Scientist: Which surface of the target does this nanobody cover?

Colleague: Mostly two helical stretches and their adjoining loops on an ArsR family transcriptional regulator from Myxococcota. Structures and binding outcomes here are all predictions, with no measurements behind them.

Scientist: The target sequence is: MVKSSSVATARKGTAAPRTTTKATKAAPTGEKPTCRHDDAPARRGSVGTLALARAAALFRACGDPERLRLLERLSQGEFCVSELAAESGEGLSTVSQRLRLLRTEGLVSRRREGKHIYYALSDQHVADLIQSALEHALEPRSHAHTGEEDE

The starting nanobody, numbered sequentially along its chain, is: QVQLQESGGGLVQPGGSLRLSCAASGFTFGLYWMSWVRQAPGEGREWVSDINGRDGWTFYADSVKGRFTIARDNVKNTLYLLMDSLKSDDTAVYYCARTFIGPGGKRRSVYHWGQGTQVTVSS

The predicted pose of the binder on its target:
């Protein structure tokens, strides 16, 4: 476990100066089984229907370039709506509406600090998702993903 | 494959300076927060400094503020720590880390660690 400093000296994490980071029975000799095993607990190791539905909703929320732009920006730190709007040149209500959709799907969180409300990516899993998608999108378009072509 | 390789550690007298480097490969460097974390003998790891991917926004532990400077070169994919006015308390293994920084800068977690480089400040 990494020991964190009790107080990190931060430049305020905003673009603006308002400041202020888881049986195998013996098989018959010489035969290939037609299936694994009748009593295998197939559902034990799988995700449930609700988790799949929530993941699908999360991906749909990410399926827009302008929302992805916000998510990428938030991977760089916390921001209030006015900072995000100023950087993009879009209206406050437009940016607020996107952030509300993203927060509904669990992709961003908000916290109040004094008179300001800051938005951030919800957790490391969300950050990993967004960053992995961008890494993949930045890969060359050739045969880089397969390495070789099978005939 | 993510690789982080630190260099530039060594033995230095109190009041001296060192520059640490961390060569990064296997990922898009500018997408990520990067950090320096240190571990003194017999102690837990201490977050030293962080820098975001694009804007040069930084955090520093109070123990190093004003003496250490974190920097990155996104063309060379290299993270730096310039350490000035070194004290015996700065003796530690220094690790480069690709990190996630939580809301308010309060929580840090590590995607990948480097191998570490030893800094010894000895009178």

What does the binder replacement F100→I do?

Colleague: Computed binding goes down. In CDR3, the F100 ring rests against target D123, Q124 and A127. The mutant has no reliable placement, perhaps because branched isoleucine cannot cover that patch as a ring does.

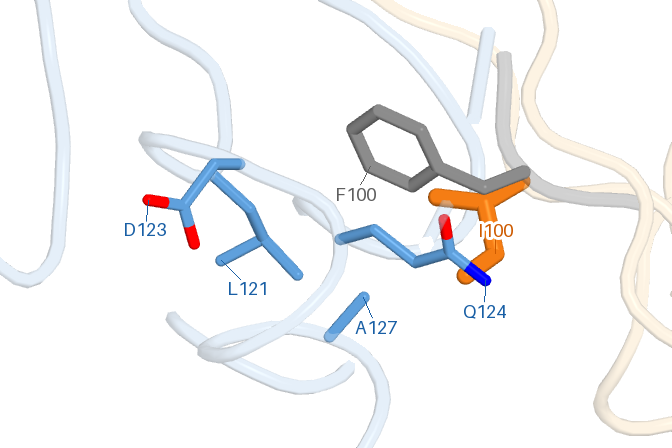
F100→I overlaid on the reference pose near target L121, D123, Q124 and A127, with the old side chain gray, the new orange and target residues blue. Throughout, dashed lines are the polar contacts of just the one model drawn; only those that persist from model to model count as bonds in the text.

Scientist: And G104→E/R107→K?

Colleague: This pair is predicted to improve binding and becomes the reference, the design to beat. The pose shifts, and CDR3's E104 keeps the backbone hydrogen bond to target E78 while adding packing and a salt bridge with target R111. Binder position 107 has no steady contact either way, so charge pairing is a plausible cause, though neither replacement is tested alone.

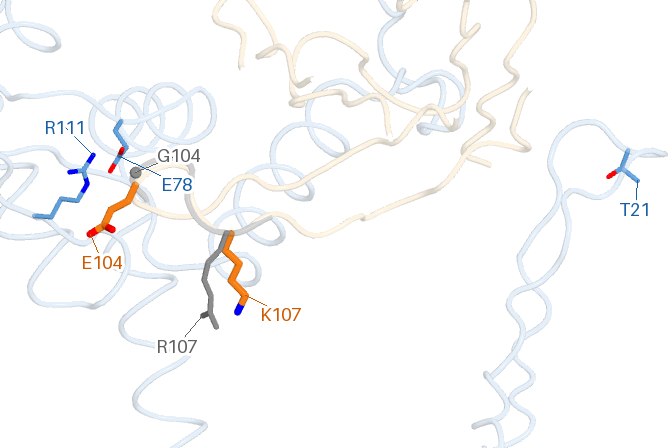
G104→E/R107→K with target T21, E78 and R111.

Scientist: What about L31→N/R54→Q?

Colleague: Computed binding goes down sharply. CDR1's L31 lies against target L134 and E135, and CDR2's R54 forms a salt bridge with target E72. The amides remove both a hydrophobic side chain and a positive charge, and no dependable pose emerges. Either loss could matter.

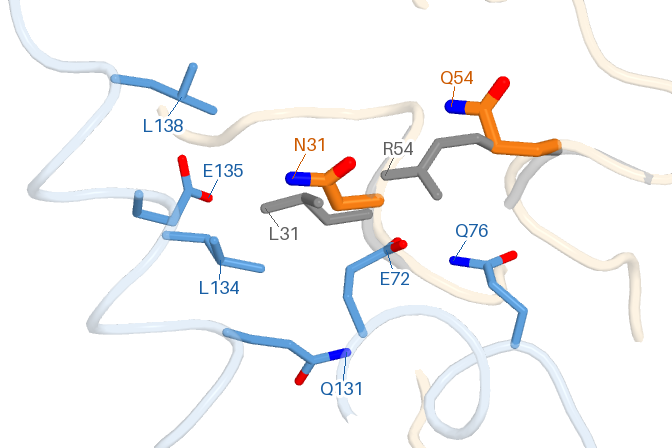
L31→N/R54→Q overlaid on the reference pose near target E72, Q76, L134 and E135.

Scientist: How does R54→L fare?

Colleague: It is expected to be a much weaker binder, with no clear docking position. Leucine cannot pair with target E72, which suggests that arginine's charge and reach matter.

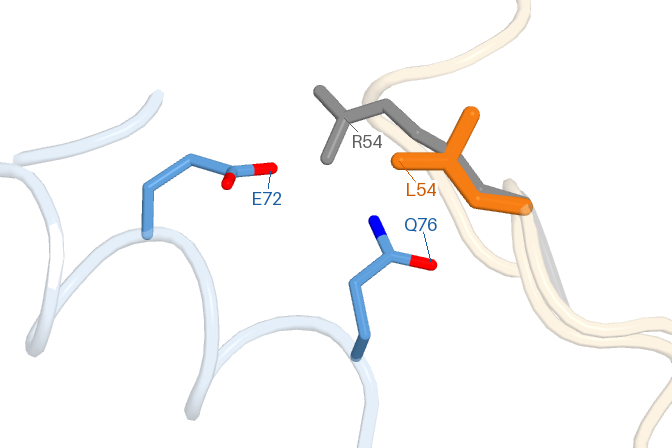
R54→L overlaid on the reference pose beside target E72 and Q76.

Scientist: What happens with G30→Y?

Colleague: Computed binding goes up, and Y30 joins the reference. Like glycine, this CDR1 tyrosine only grazes target Q76, so its own contacts don't explain the gain. The effect may be indirect: the pose shifts, and binder L31 now also meets target E72.

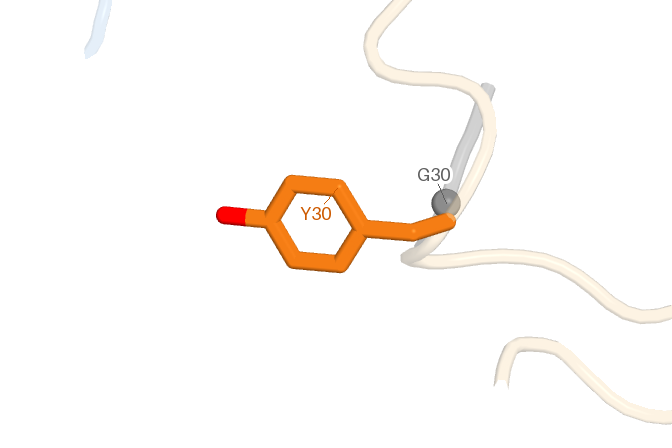
G30→Y, with no target residue near enough to draw.

Scientist: And R54→G?

Colleague: That is predicted to impair binding severely, leaving the pose uncertain. Glycine has no side chain to reach target E72. Every replacement of binder R54 removes the charge, consistent with an important salt bridge.

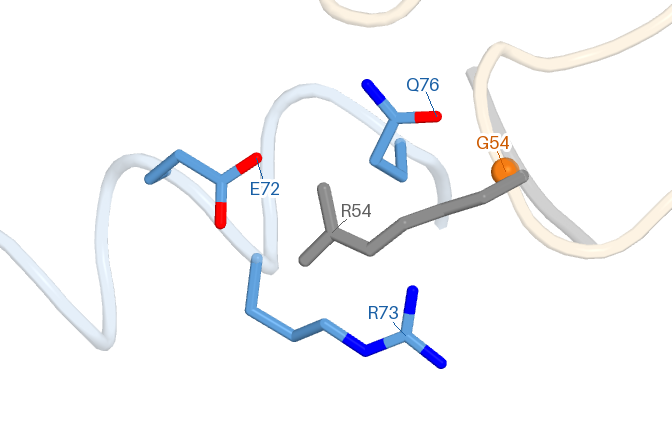
R54→G with target E72, R73 and Q76.

Scientist: What comes of D55→S/S109→G?

Colleague: A far weaker binder is expected, with no settled pose. In the reference, binder D55 forms a salt bridge with target R73, and binder S109 hydrogen-bonds to target Q124. The mutant gives up the charge at 55 and the hydroxyl at 109, and their effects can't be separated.

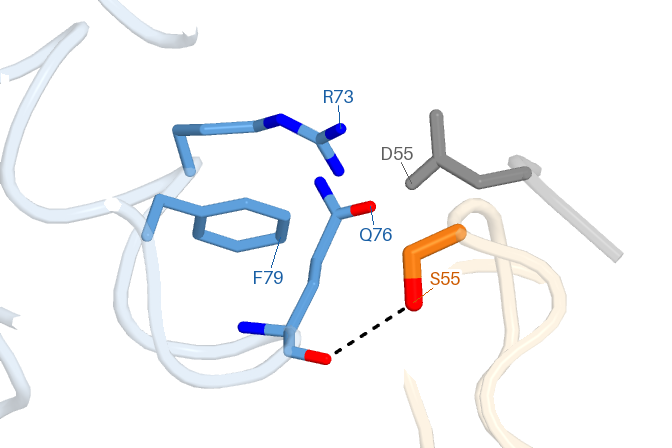
D55→S with target R73, Q76 and F79.

Scientist: How about L31→F?

Colleague: Computed binding drops steeply. Leucine fits against target E72, L134 and E135, while its backbone hydrogen-bonds to target Q76 and Q131. In a shifted pose, phenylalanine keeps only the Q76 bond and L134 packing. Both side chains are hydrophobic, so shape probably matters.

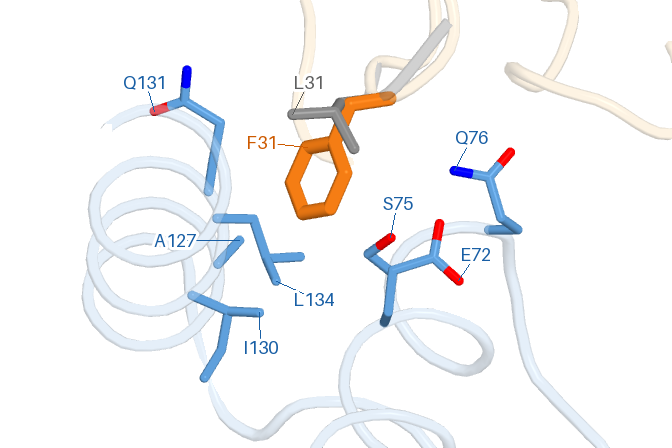
L31→F, with the old binder overlaid on the new pose, near target E72, Q76, Q131 and L134.

Scientist: And G53→Y/D55→E?

Colleague: The pair is predicted to impair binding greatly, and the mutant cannot be placed reliably. In CDR2, G53's backbone bonds to target Q76, and D55 pairs with target R73. Tyrosine adds bulk, while glutamate holds the same charge farther out. Either might disturb the fit.

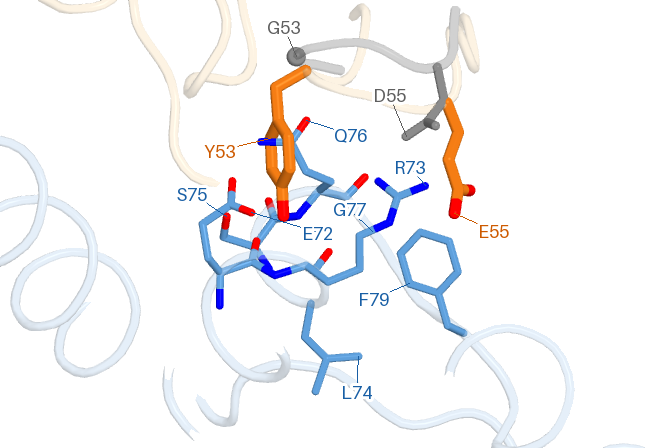
G53→Y/D55→E overlaid on the reference pose near target E72, R73, Q76 and F79.

Scientist: What does N52→S/Y111→S do?

Colleague: It sends computed binding far down. Binder N52 hydrogen-bonds to the backbone of target Q76, while binder Y111 lies on target Q124 and D128 and bonds to Q131. The serines, presumably too short, merely brush target Q76 and Q124, respectively. The pose moves, and binder L31 leaves target E72.

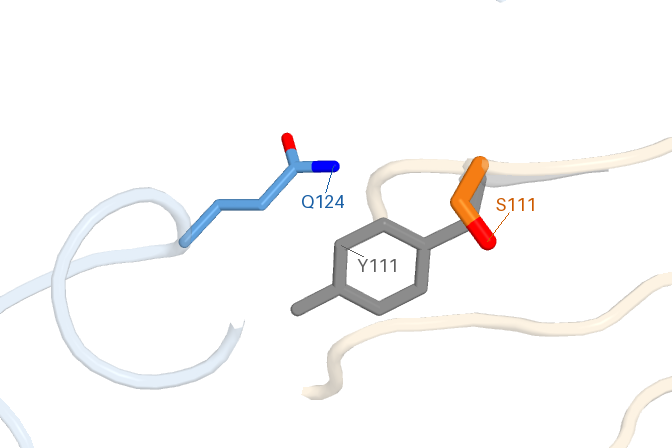
Y111→S, with the old binder overlaid on the new pose, beside target Q124.

Scientist: And W33→T?

Colleague: This mutant is expected to be a much weaker binder. CDR1's W33 covers target Q76 and hydrogen-bonds to the backbone of target S75. Threonine bonds to Q76's backbone instead, in an altered pose. Binder F100 gains target L121, but binder L31 loses target E72 and Q131, and binder N52 loses its bond to Q76. The large indole may keep its neighbors aligned.

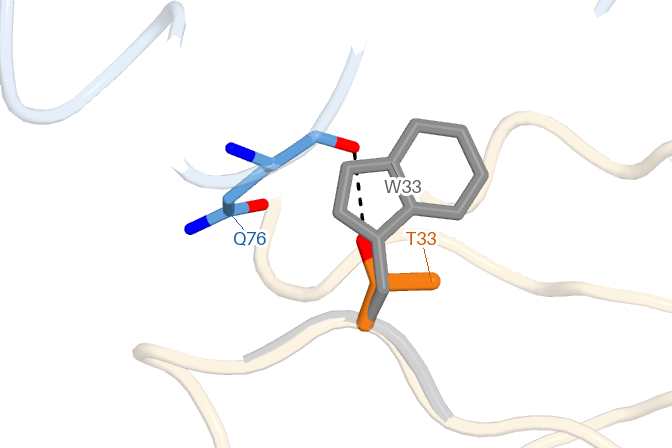
W33→T, with the old binder overlaid on the new pose, beside target Q76.

Scientist: What about L31→R?

Colleague: Computed binding falls a long way, and no convincing pose remains. Although leucine touches the acidic target residues E72 and E135, it also meets target L134. A compact nonpolar side chain seems to suit this spot better than a long, charged one.

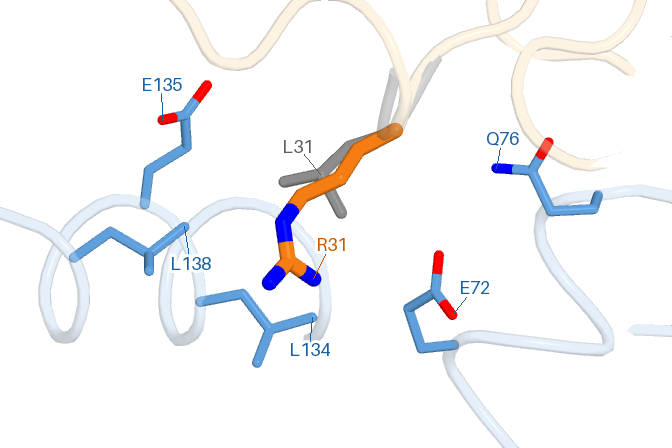
L31→R overlaid on the reference pose near target E72, L134 and E135.

Scientist: How does W57→K turn out?

Colleague: It is predicted to impair binding heavily, with the placement unresolved. CDR2's W57 lies against G77 and F79 in a target loop. Flexible, charged lysine probably cannot replace that broad aromatic face.

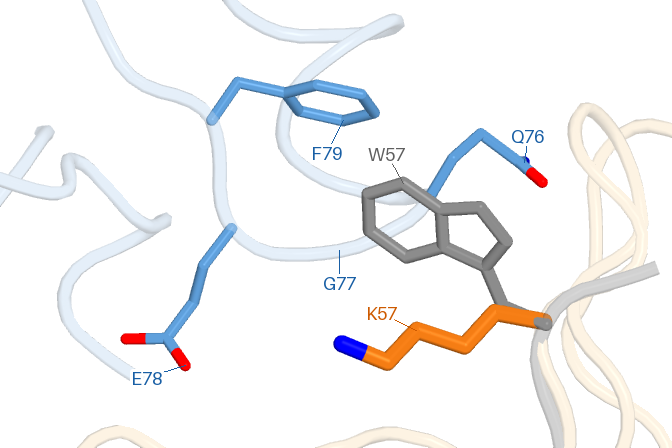
W57→K overlaid on the reference pose near target Q76, G77, E78 and F79.

Scientist: And P103→G/E104→I?

Colleague: Computed binding goes down markedly. Binder P103 only skims target E78 and A120. In the shifted pose, G103 makes a backbone bond with target L121, and I104 touches the target's S109, but E104's links to target E78 and R111 vanish. Binder K106 pairs with E78 yet sits near the like-charged R111. Lost charge pairing or a looser loop could be responsible.

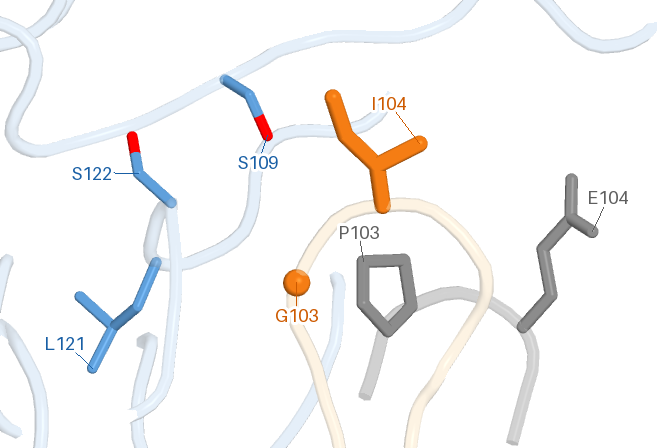
P103→G/E104→I, with the old binder overlaid on the new pose, near target S109, L121 and S122.

Scientist: What follows from N52→L/Y111→E?

Colleague: A much weaker binder is expected, without a trustworthy pose. Leucine cannot make asparagine's hydrogen bond to target Q76. Glutamate removes the ring lying on target Q124 and D128, and may repel that aspartate. Neither replacement can be singled out.

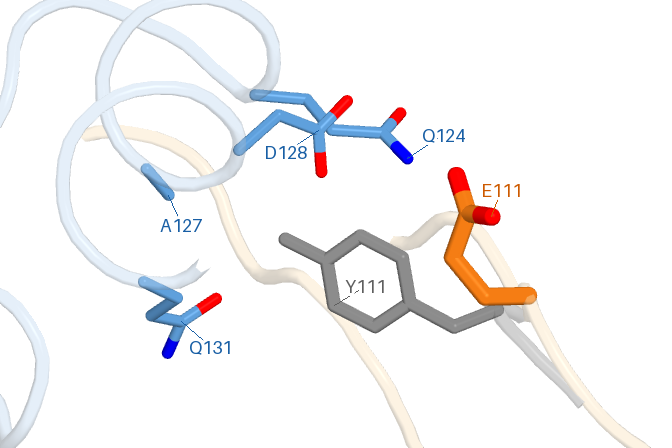
Y111→E overlaid on the reference pose near target Q124, A127, D128 and Q131.

Scientist: And G53→Y alone?

Colleague: Computed binding plunges, and the pose is again uncertain. Glycine's backbone bond to target Q76 may require an approach too close for a ring. This replacement could account for the earlier pair's result, leaving the effect of D55→E unknown.

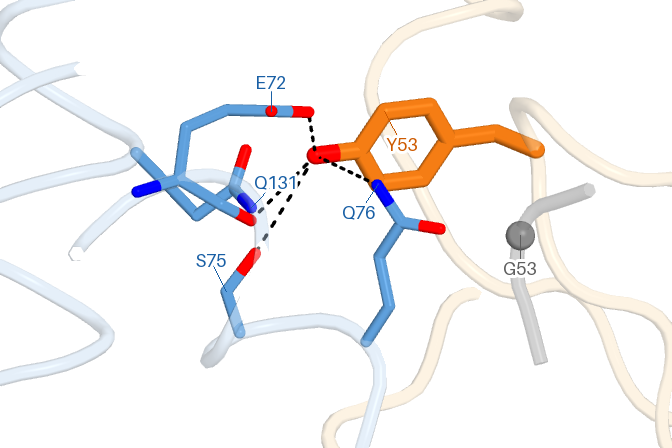
G53→Y with target E72, S75, Q76 and Q131.

Scientist: What about P103→L?

Colleague: It is predicted to impair binding. Where proline makes only glancing contact, leucine presses against target E78, R111 and A120 in a shifted pose. The added packing doesn't explain the decline; perhaps proline's rigidity helps shape CDR3.

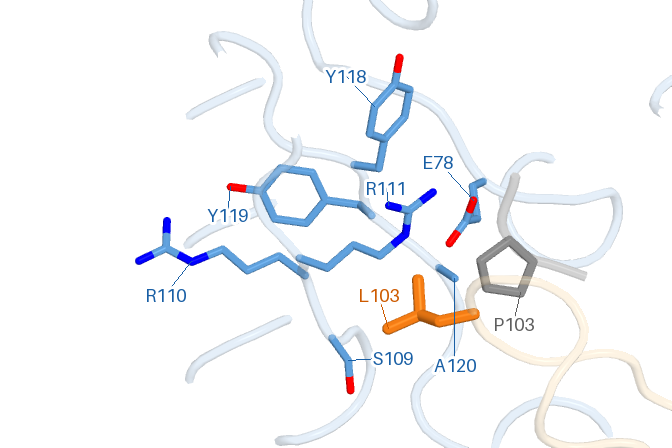
P103→L with target E78, R111 and A120.

Scientist: And F100→Y?

Colleague: This is expected to be a stronger binder, and it becomes the reference. Tyrosine keeps the ring against target D123, Q124 and A127. The pose shifts, and binder Y111 loses its hydrogen bond to target Q131. The hydroxyl may suit the polar surroundings, but no new bond from it explains the gain.

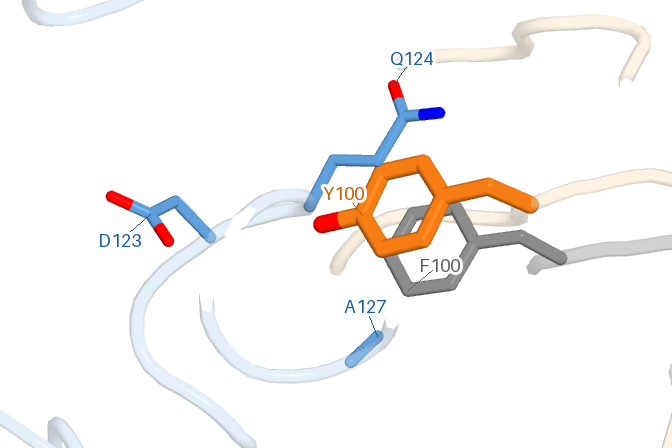
F100→Y with target D123, Q124 and A127.

Scientist: Which design ranks highest overall?

Colleague: The one carrying G30→Y/F100→Y/G104→E/R107→K. Its computed binding is far above the start's, and its interface is predicted with moderate confidence.

Its sequence is: QVQLQESGGGLVQPGGSLRLSCAASGFTFYLYWMSWVRQAPGEGREWVSDINGRDGWTFYADSVKGRFTIARDNVKNTLYLLMDSLKSDDTAVYYCARTYIGPEGKKRSVYHWGQGTQVTVSS

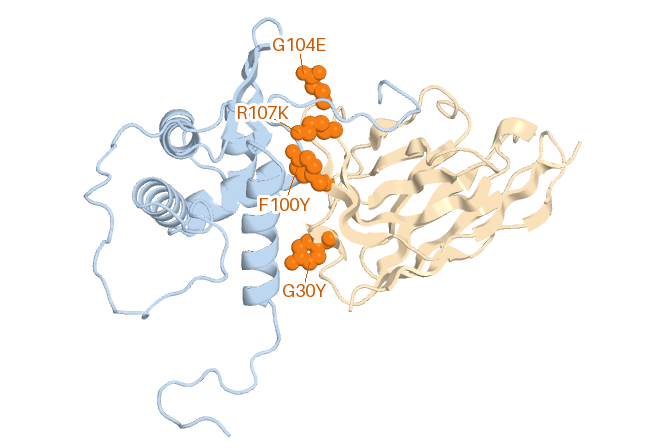
The final complex, with the target pale blue, the binder pale orange and side chains that differ from the start as orange spheres.

Scientist: So what does this target want from a binder?

Colleague: The predictions favor complementary charges: binder R54 facing target E72 and, judging from paired replacements only, binder D55 and E104 facing target R73 and R111. Around target Q76 and F79, they favor tryptophans at binder positions 33 and 57, glycine at 53 and probably a hydrogen-bonding asparagine at 52.

Along the helix from target Q124 to E135, they favor leucine at binder position 31 and an aromatic ring at 100, preferably tyrosine, probably with another at 111. Binder Y30 and P103 seem to help indirectly. The changes to avoid are removing the charge at 54, crowding 53, putting a bulky or charged residue at 31, and trading interface rings for smaller side chains.